# Minibinder variants against Pseudomonas aeruginosa PhzB 2

The target is phenazine biosynthesis protein PhzB 2, from the Pseudomonas aeruginosa group.

Target sequence: MPDTTSLSNYSETEQLREKNRATVEKYMNTKGQDRLRRHELFVEDGCGGLWTTDTGEPIVIRGKDKLAEHAVWSLKCFPDWEWYNIKIFGTDDPNHFWVECDGHGKILFPGYPEGYYENHFLHSFELEDGKIKRNREFMNVFQQLRALSIPVPEIKREGIPT

Starting binder sequence: SMLRKKLLEMKKLVKKFIKETKDEKAKEALKEILKYVNAILDAVDKGEDPKELVEELGDYIFEYLIGYADDEEVQRKIAKKFLEVDDYA

Predicted complex (target, then binder):
């Protein structure tokens, strides 16, 4: 008789993976006023934020209520933001995903001229039973500095094969 | 109904902020939001489907209260109450 315990555990793992993947897809496809509901995709003590910063320290928003507050700020500062070229990758862990994507839109930070911001992104997602425990955003900080009209020095690459 | 209860709560909150906010852009947006809330209450009381009006209210809050006004407390609290209304619409 085949071992049905092993088959049941495999099926439950793949069902969990599918449930978690659906949440990641919903996160990446959130648009317009639905961005006000993005925090609902997280567990109560979940967090999200930007791991690549100009200071070298992550900016982390902890807790579902704080993520909801952050969404209002995000809509003001990035009013027409869009992710595109979205590619979602699972891992051996059914609770862990990576996303490659691009993004573009206006950037409206207080104290800076209106800018047009575009970048290439990696997002990490750690989940619990279809809810996000931690989201980490990784991006090229220089692209954001340029969008804010902050000078970024050029790297000279003379003598390097390209 | 629960939708009607949430709409009445939203109406009270909107009226409170119209009186309290120092942000004239928020005040203008809140006055228009109040018109939407009253129209939705009327649709509910007539037994009409309020979903399209609730969607229009959400779009207005997004563009004019959040996207144009400056009072962050008003923006956060009205957005939160709207999500409660939207849950039951």
């Amino acid at each position: 008789m085949p071992d049905t315990t092993s088959l049941s555990n495999y099926s439950e793992t793949e069902q969990l993976r599918e449930k978690n993947r659906a949440t990641v897809e919903k996160y990446m496809n959130t648009k317009g006023q639905d961005r006000l509901r993005r925090h609902e995709l997280f567990v109560e003590d979940g967090c999200g934020g930007l791991w690549t910063t100009d200071t070298g320290e992550p900016i982390v928003i902890r807790g579902k209520d704080k993520l909801a507050e952050h969404a209002v700020w995000s809509l003001k500062c990035f009013p027409d933001w869009e992710w595109y070229n979205i590619k979602i990758f699972g891992t051996d862990d059914p609770n862990h995903f990576w996303v490659e994507c691009d993004g573009h839109g206006k950037i409206l930070f207080p104290g800076y001229p209106e800018g047009y911001y575009e970048n290439h992104f990696l997002h990490s997602f750690e989940l619990e039973d279809g809810k996000i425990k931690r989201n980490r955003e990784f991006m090229n900080v220089f692209q954001q500095l340029r969008a804010l009209s902050i000078p970024v020095p050029e790297i000279k690459r003379e003598g390097i094969p390209t | 109904s629960m939708l009607r209860k949430k709409l009445l709560e939203m109406k009270k909150l909107v009226k409170k902020f119209i009186k309290e906010t120092k942000d004239e852009k928020a005040k203008e947006a809140l006055k228009e939001i109040l018109k939407y809330v009253n129209a939705i209450l009327d649709a509910v009381d007539k037994g009409e489907d309020p979903k399209e009006l609730v969607e229009e209210l959400g779009d207005y809050i997004f563009e004019y209260l959040i996207g144009y006004a400056d009072d962050e407390e008003v923006q956060r609290k009205i957005a939160k109450k709207f999500l409660e209304v939207d849950d039951y619409a």

All structures and binding effects described here are computed, and none is an experimental measurement.

## Helices 3 and 4 at target Gln33, Leu36 and Arg37

The first mutant makes the swap L83Y in the starting design, which is the template until a better variant replaces it. Binder Leu83, on helix 4, rests against target Leu36 and Arg37 and makes a backbone hydrogen bond to the arginine. When L83Y is introduced, predicted binding declines sharply. No reliable bound structure emerges, so the tyrosine's contacts are unknown, but its ring may be too bulky for the space leucine fills.

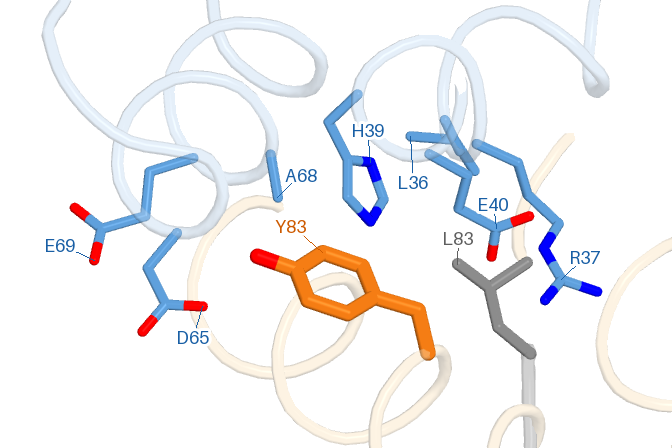
L83Y near target Leu36, Arg37, His39 and Glu40, with the old side chain in gray, the new one in orange and target residues in blue. In every panel, a dashed line is a polar contact in that particular model; the text counts only contacts that most of the models share.

F62L/D87W changes both helices. Binder Phe62 lies against target Gly32, Gln33 and Leu75, while binder Asp87 forms a salt bridge with target Arg37, close to the like charge of target Glu40. Judged against the template, the pair confers greatly diminished predicted binding. The binder cannot be placed with confidence. Losing the salt bridge is a plausible cause, though neither swap is tested alone.

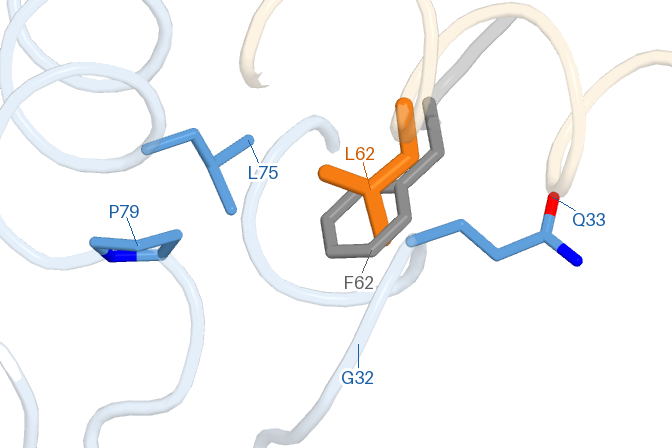
F62L beside target Gly32, Gln33, Leu75 and Pro79.

E72D/L83A shortens binder Glu72, which grazes target Lys76, and binder Leu83, the partner of target Leu36 and Arg37. The double swap severely compromises predicted affinity and leaves the binding mode uncertain. Alanine probably cannot supply the nonpolar surface that leucine does, but Asp72 may share responsibility.

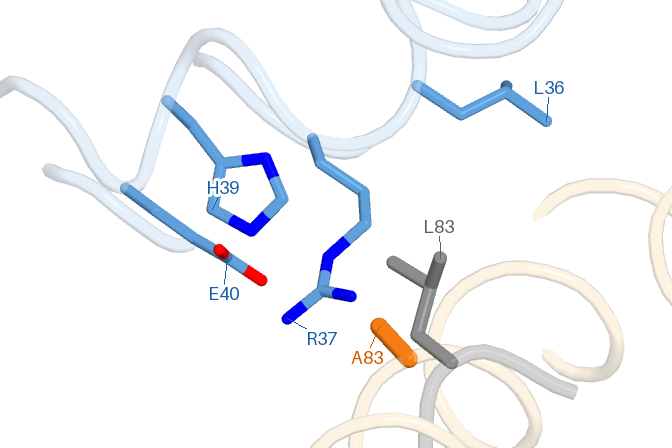
L83A with target Leu36, Arg37, His39 and Glu40.

D59F/D70N replaces two binder aspartates: Asp59 hydrogen bonds to target Gln33, and Asp70, in a loop, brushes target Lys76. In this mutant, modelled binding is roughly preserved, and the template stays as it is. Binder Phe59 only skims target Gln33, and Asn70 has no lasting contact. Neither acid appears essential, perhaps because water readily replaces such polar contacts.

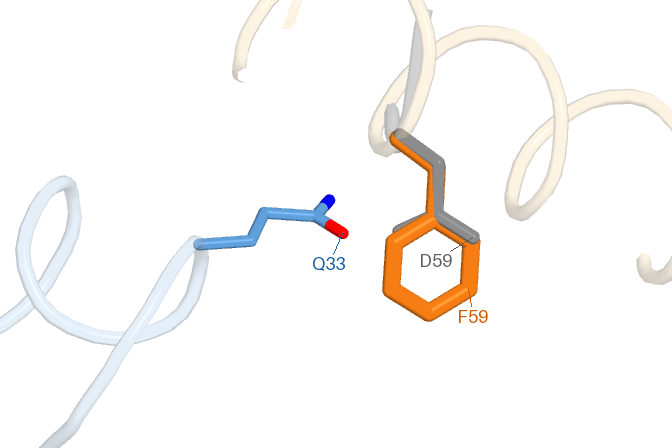
D59F next to target Gln33.

L83F puts a ring with no hydroxyl where the binder's leucine meets target Leu36 and Arg37. In comparison to the template, the binder carrying L83F shows a large loss of predicted affinity, with no dependable complex to inspect. Since phenylalanine fares like tyrosine, the likely problem is the ring's size or flat shape, and hydrophobicity alone seems insufficient.

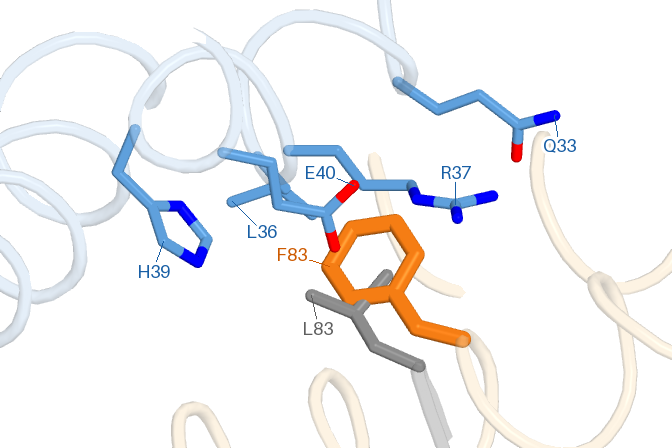
L83F among target Gln33, Leu36, Arg37, His39 and Glu40.

I66D/L83D introduces acids at binder Ile66, which touches target Leu36 and Leu75, and at Leu83, which shares that Leu36 contact. Once these swaps are made, the computed interaction is badly undermined. The new contacts cannot be assigned. Pressing carboxylates against leucines would strip them of water with little compensation, a cost that nearby target Arg37 apparently does not offset.

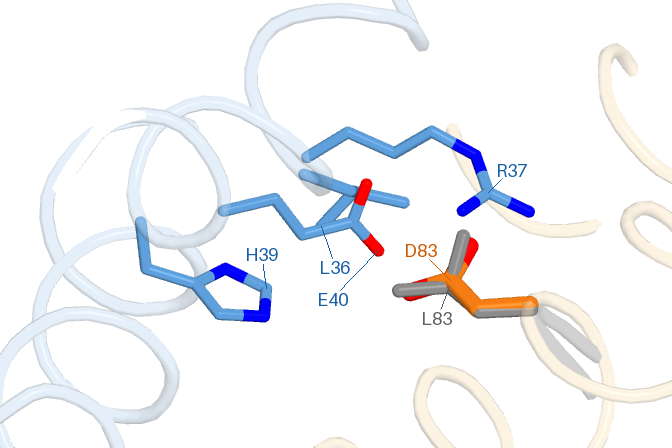
L83D, overlaid on the template's pose, with target Leu36, Arg37, His39 and Glu40.

D86Y exchanges binder Asp86, a salt-bridge partner of target Arg37, for a neutral aromatic residue. When it is introduced into the template, predicted binding declines, and no convincing bound arrangement is found. This single swap suggests that the charge pair matters even with binder Asp87 still present, although tyrosine's bulk could also contribute.

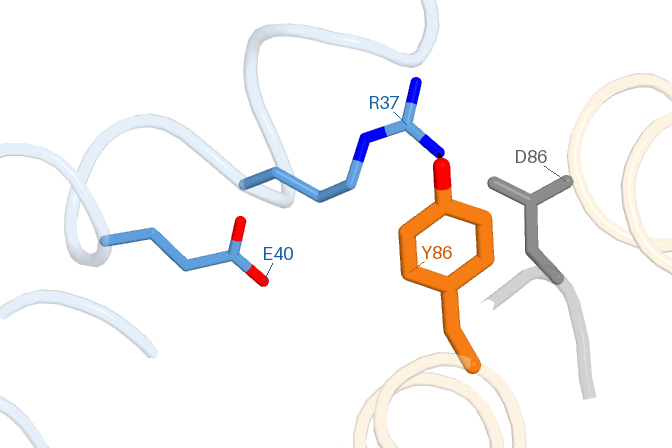
D86Y beside target Arg37 and Glu40.

## Helix 3 along target Gln33 and Leu75

E55Y/I66E alters binder Glu55, in faint contact with target Gln33, and binder Ile66, which sits against target Leu36 and Leu75. Judged against the template, it confers much weaker predicted binding, with no trustworthy placement on the target. An acid at position 66 may be a poor match for those leucines, but both mutants that test this carry a second swap.

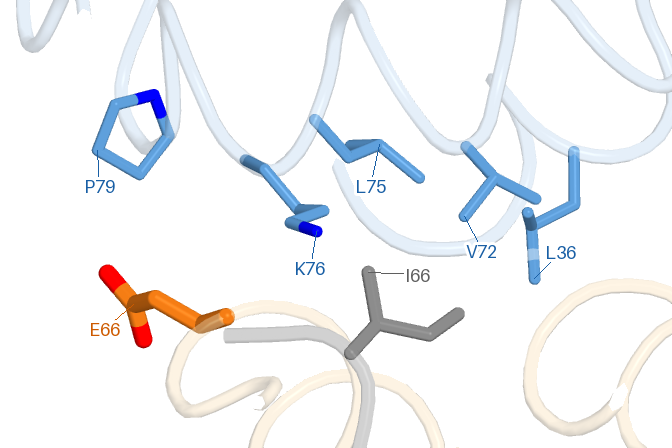
I66E, superimposed on the template's pose, with target Leu36, Val72, Leu75, Lys76 and Pro79.

E55N/F62N places asparagines at binder Glu55, on the fringe of target Gln33, and binder Phe62, which covers target Gly32, Gln33 and Leu75. The pair boosts predicted affinity and becomes the template. Asn55 makes a backbone hydrogen bond to target Gln33, and Asn62 keeps the contact with target Leu75. Binder Leu65 now meets target Leu36 and Leu75 and makes a backbone hydrogen bond to target Lys76, while binder Ile66 and Gln75 lose their packing against target Leu36 and Lys76, respectively. Removing the ring may let helix 3 settle differently, but the credit belongs to the pair.

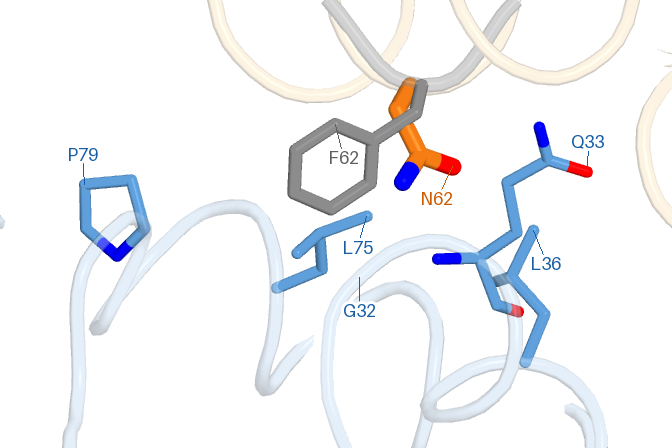
F62N with target Gly32, Gln33, Leu36, Leu75 and Pro79.

## Helix 4 and its neighbours, from target Lys76 to Gln33

G58D/E72D adds a side chain at binder Gly58, which just reaches target Gln33, and shortens binder Glu72, which now leans on target Lys76. In this mutant, predicted binding is greatly diminished and the bound geometry is unresolved. Asp58 may crowd the approach of helix 3, or Asp72 may fall short of the lysine; the two effects cannot be separated.

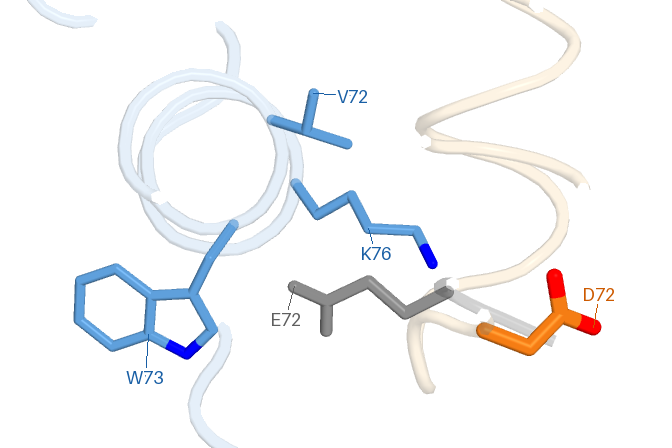
E72D near target Val72, Trp73 and Lys76.

F82Y/D86G changes binder Phe82, which lightly touches target Gln33, and binder Asp86, which pairs with target Arg37. Compared with the template, this binder shows a steep loss of computed affinity and has no credible docked structure. Glycine removes the charge and tends to loosen helices, so it is a reasonable suspect, although the added hydroxyl at position 82 is not cleared.

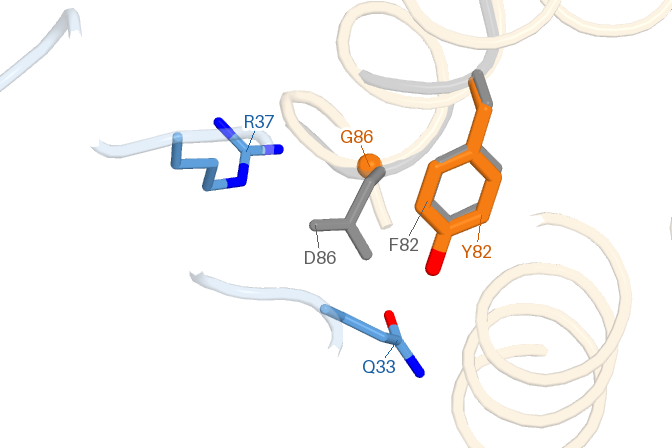
F82Y/D86G, laid over the template's pose, with target Gln33 and Arg37.

R76N replaces binder Arg76, which lies across target Glu69 and Val72, with a short neutral amide. Once it is made, the predicted interaction is greatly strengthened, and the swap joins the template. Asn76 touches only target Glu69. Binder Ala69 gains a backbone hydrogen bond to target Lys76, and binder Gln75 settles against target Val72 and Lys76, while binder Glu72 gives up its packing on that lysine. Arginine might seem the natural partner for a glutamate, but a smaller residue probably lets the loop and the start of helix 4 fit more closely.

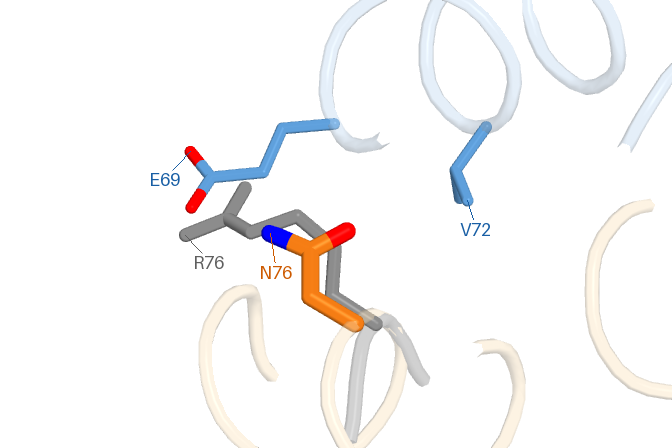
R76N facing target Glu69 and Val72.

M10F/F82W enlarges two binder residues: Met10 on helix 1, which has no persistent target contact, and Phe82, at the edge of target Gln33. When the pair is introduced, predicted binding improves, and both swaps are carried forward. Phe10 still makes no regular contact, and Trp82 only brushes target Gln33 and Leu36. These contacts do not explain the gain; better packing within the binder is one possibility.

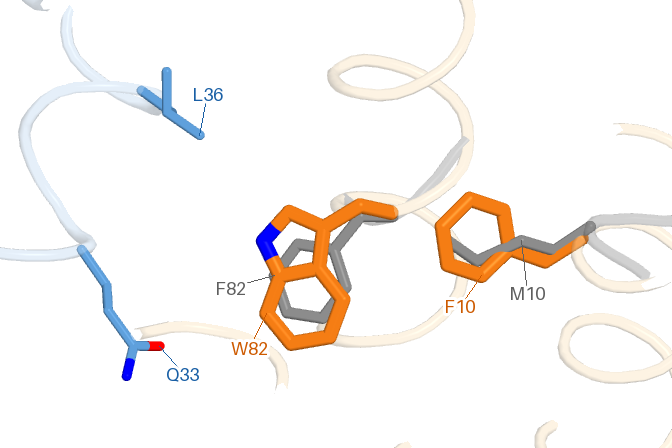
M10F/F82W, with target Gln33 and Leu36 drawn.

N76K/D87N puts a positive charge at binder Asn76, next to target Glu69, and neutralizes binder Asp87, which bridges to target Arg37 near Glu40. Judged against the template, it confers far weaker modelled binding, without a well-defined complex. Lysine may bring back the crowding suspected for arginine, and any relief from repulsion by target Glu40 may be outweighed by the lost salt bridge.

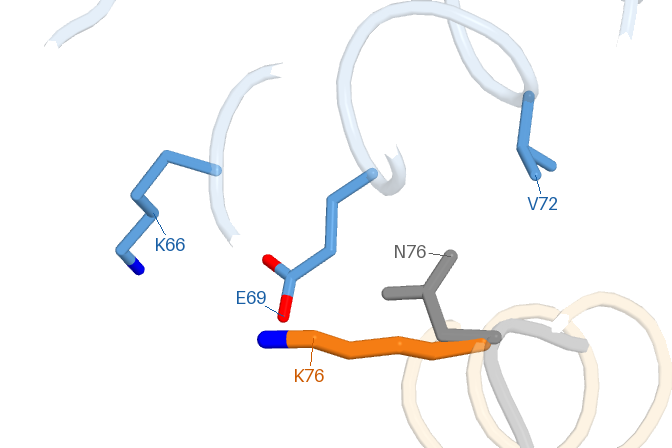
N76K, overlaid on the template's pose, with target Lys66, Glu69 and Val72.

## The surface around target Val72, Leu75 and Leu36

I66Y/N76H introduces rings at binder Ile66, now against target Leu75 and Pro79, and binder Asn76, against target Glu69. The combination heavily compromises predicted affinity, and the binder's position is uncertain. Either ring could be too large for a close fit, but this mutant does not show which.

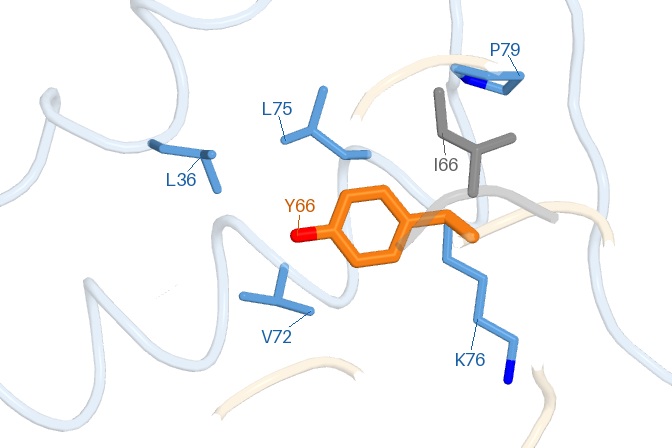
I66Y among target Leu36, Val72, Leu75, Lys76 and Pro79.

N62V/Y68E changes two residues on helix 3. In the current template, binder Asn62 hydrogen bonds to the backbone of target Gly32 and touches target Leu75, while binder Tyr68 has no stable target contact. In this mutant, predicted binding is diminished. Val62 contacts target Gln33, Leu36 and Leu75 but lacks the hydrogen bond. Binder Leu65 loses its packing on target Leu36, Val72 and Leu75, even as binder Ile66 picks up target Val72 and Lys76, and binder Asn76 also reaches that valine. The rearrangement seems a poor trade, though the new charge at position 68 could also matter.

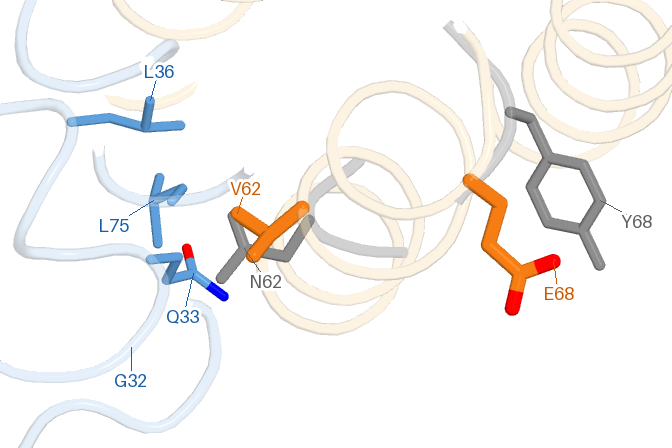
N62V/Y68E with target Gly32, Gln33, Leu36 and Leu75.

Q75I/D86L makes two polar binder positions hydrophobic. Gln75 rests on target Val72 and Lys76 and hydrogen bonds to the lysine, and Asp86 pairs with target Arg37. Relative to the template, this binder shows a major loss of predicted affinity, and no reliable interface is obtained. Neither new side chain can make the polar bond of its predecessor, which plausibly accounts for the drop.

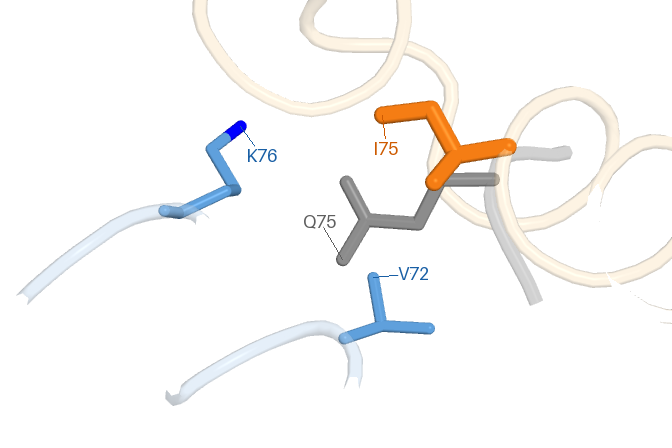
Q75I beside target Val72 and Lys76.

N62L/L83Q changes polarity in opposite directions at binder Asn62, by target Gly32 and Leu75, and binder Leu83, on target Leu36 and Arg37. Once both swaps are made, the modelled interaction is undermined. Leu62 contacts target Gly32, Gln33, Leu36 and Leu75 without the hydrogen bond. Gln83 touches target Arg37 and hydrogen bonds to target His39 and the backbone of target Leu36. Binder Trp82 now packs against target Gln33 and Leu36, but binder Leu65 loses its backbone bond to target Lys76. The new contacts apparently do not repay the lost bonds and leucine packing, with each swap's share unknown.

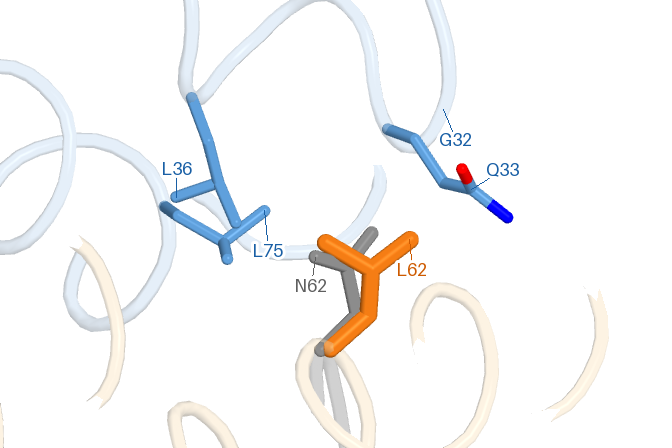
N62L with target Gly32, Gln33, Leu36 and Leu75.

## The whole interface

The best design overall carries M10F/E55N/F62N/R76N/F82W. It is predicted to bind far better than the starting design, and its interface is modelled with confidence.

Final binder sequence: SMLRKKLLEFKKLVKKFIKETKDEKAKEALKEILKYVNAILDAVDKGEDPKELVNELGDYINEYLIGYADDEEVQNKIAKKWLEVDDYA

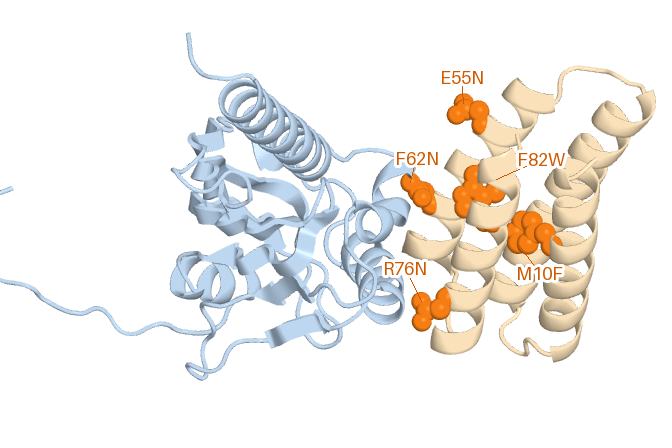
The final complex, with the target in pale blue, the binder in pale orange and side chains that differ from the start as orange spheres.

At target Leu36 and Arg37, the predictions favor leucine at binder position 83 and aspartates at 86 and 87 to pair with the arginine. Single swaps support positions 83 and 86, while the case for 87 rests on double mutants.

Along target Gly32, Gln33 and Leu75, they favor asparagines at binder positions 55 and 62, introduced together, with aliphatic Leu65 and Ile66 covering the neighbouring nonpolar surface. Near target Glu69, Val72 and Lys76, they favor a short neutral amide at binder position 76, which accompanies packing by binder Gln75 and hydrogen bonds to the target lysine from Gln75 and the backbones of binder Leu65 and Ala69. Binder Phe10 and Trp82 help as a pair despite little direct contact, and positions 59 and 70 appear tolerant.

The predictions argue against aromatic rings at binder position 83, tyrosine at 86 and arginine at 76. With less certainty, because the swaps come in pairs, they also disfavor small or polar residues at 83, acids or a ring at 66, hydrophobic residues at 62 or 75, aspartate at 72, and removal of either acid facing target Arg37.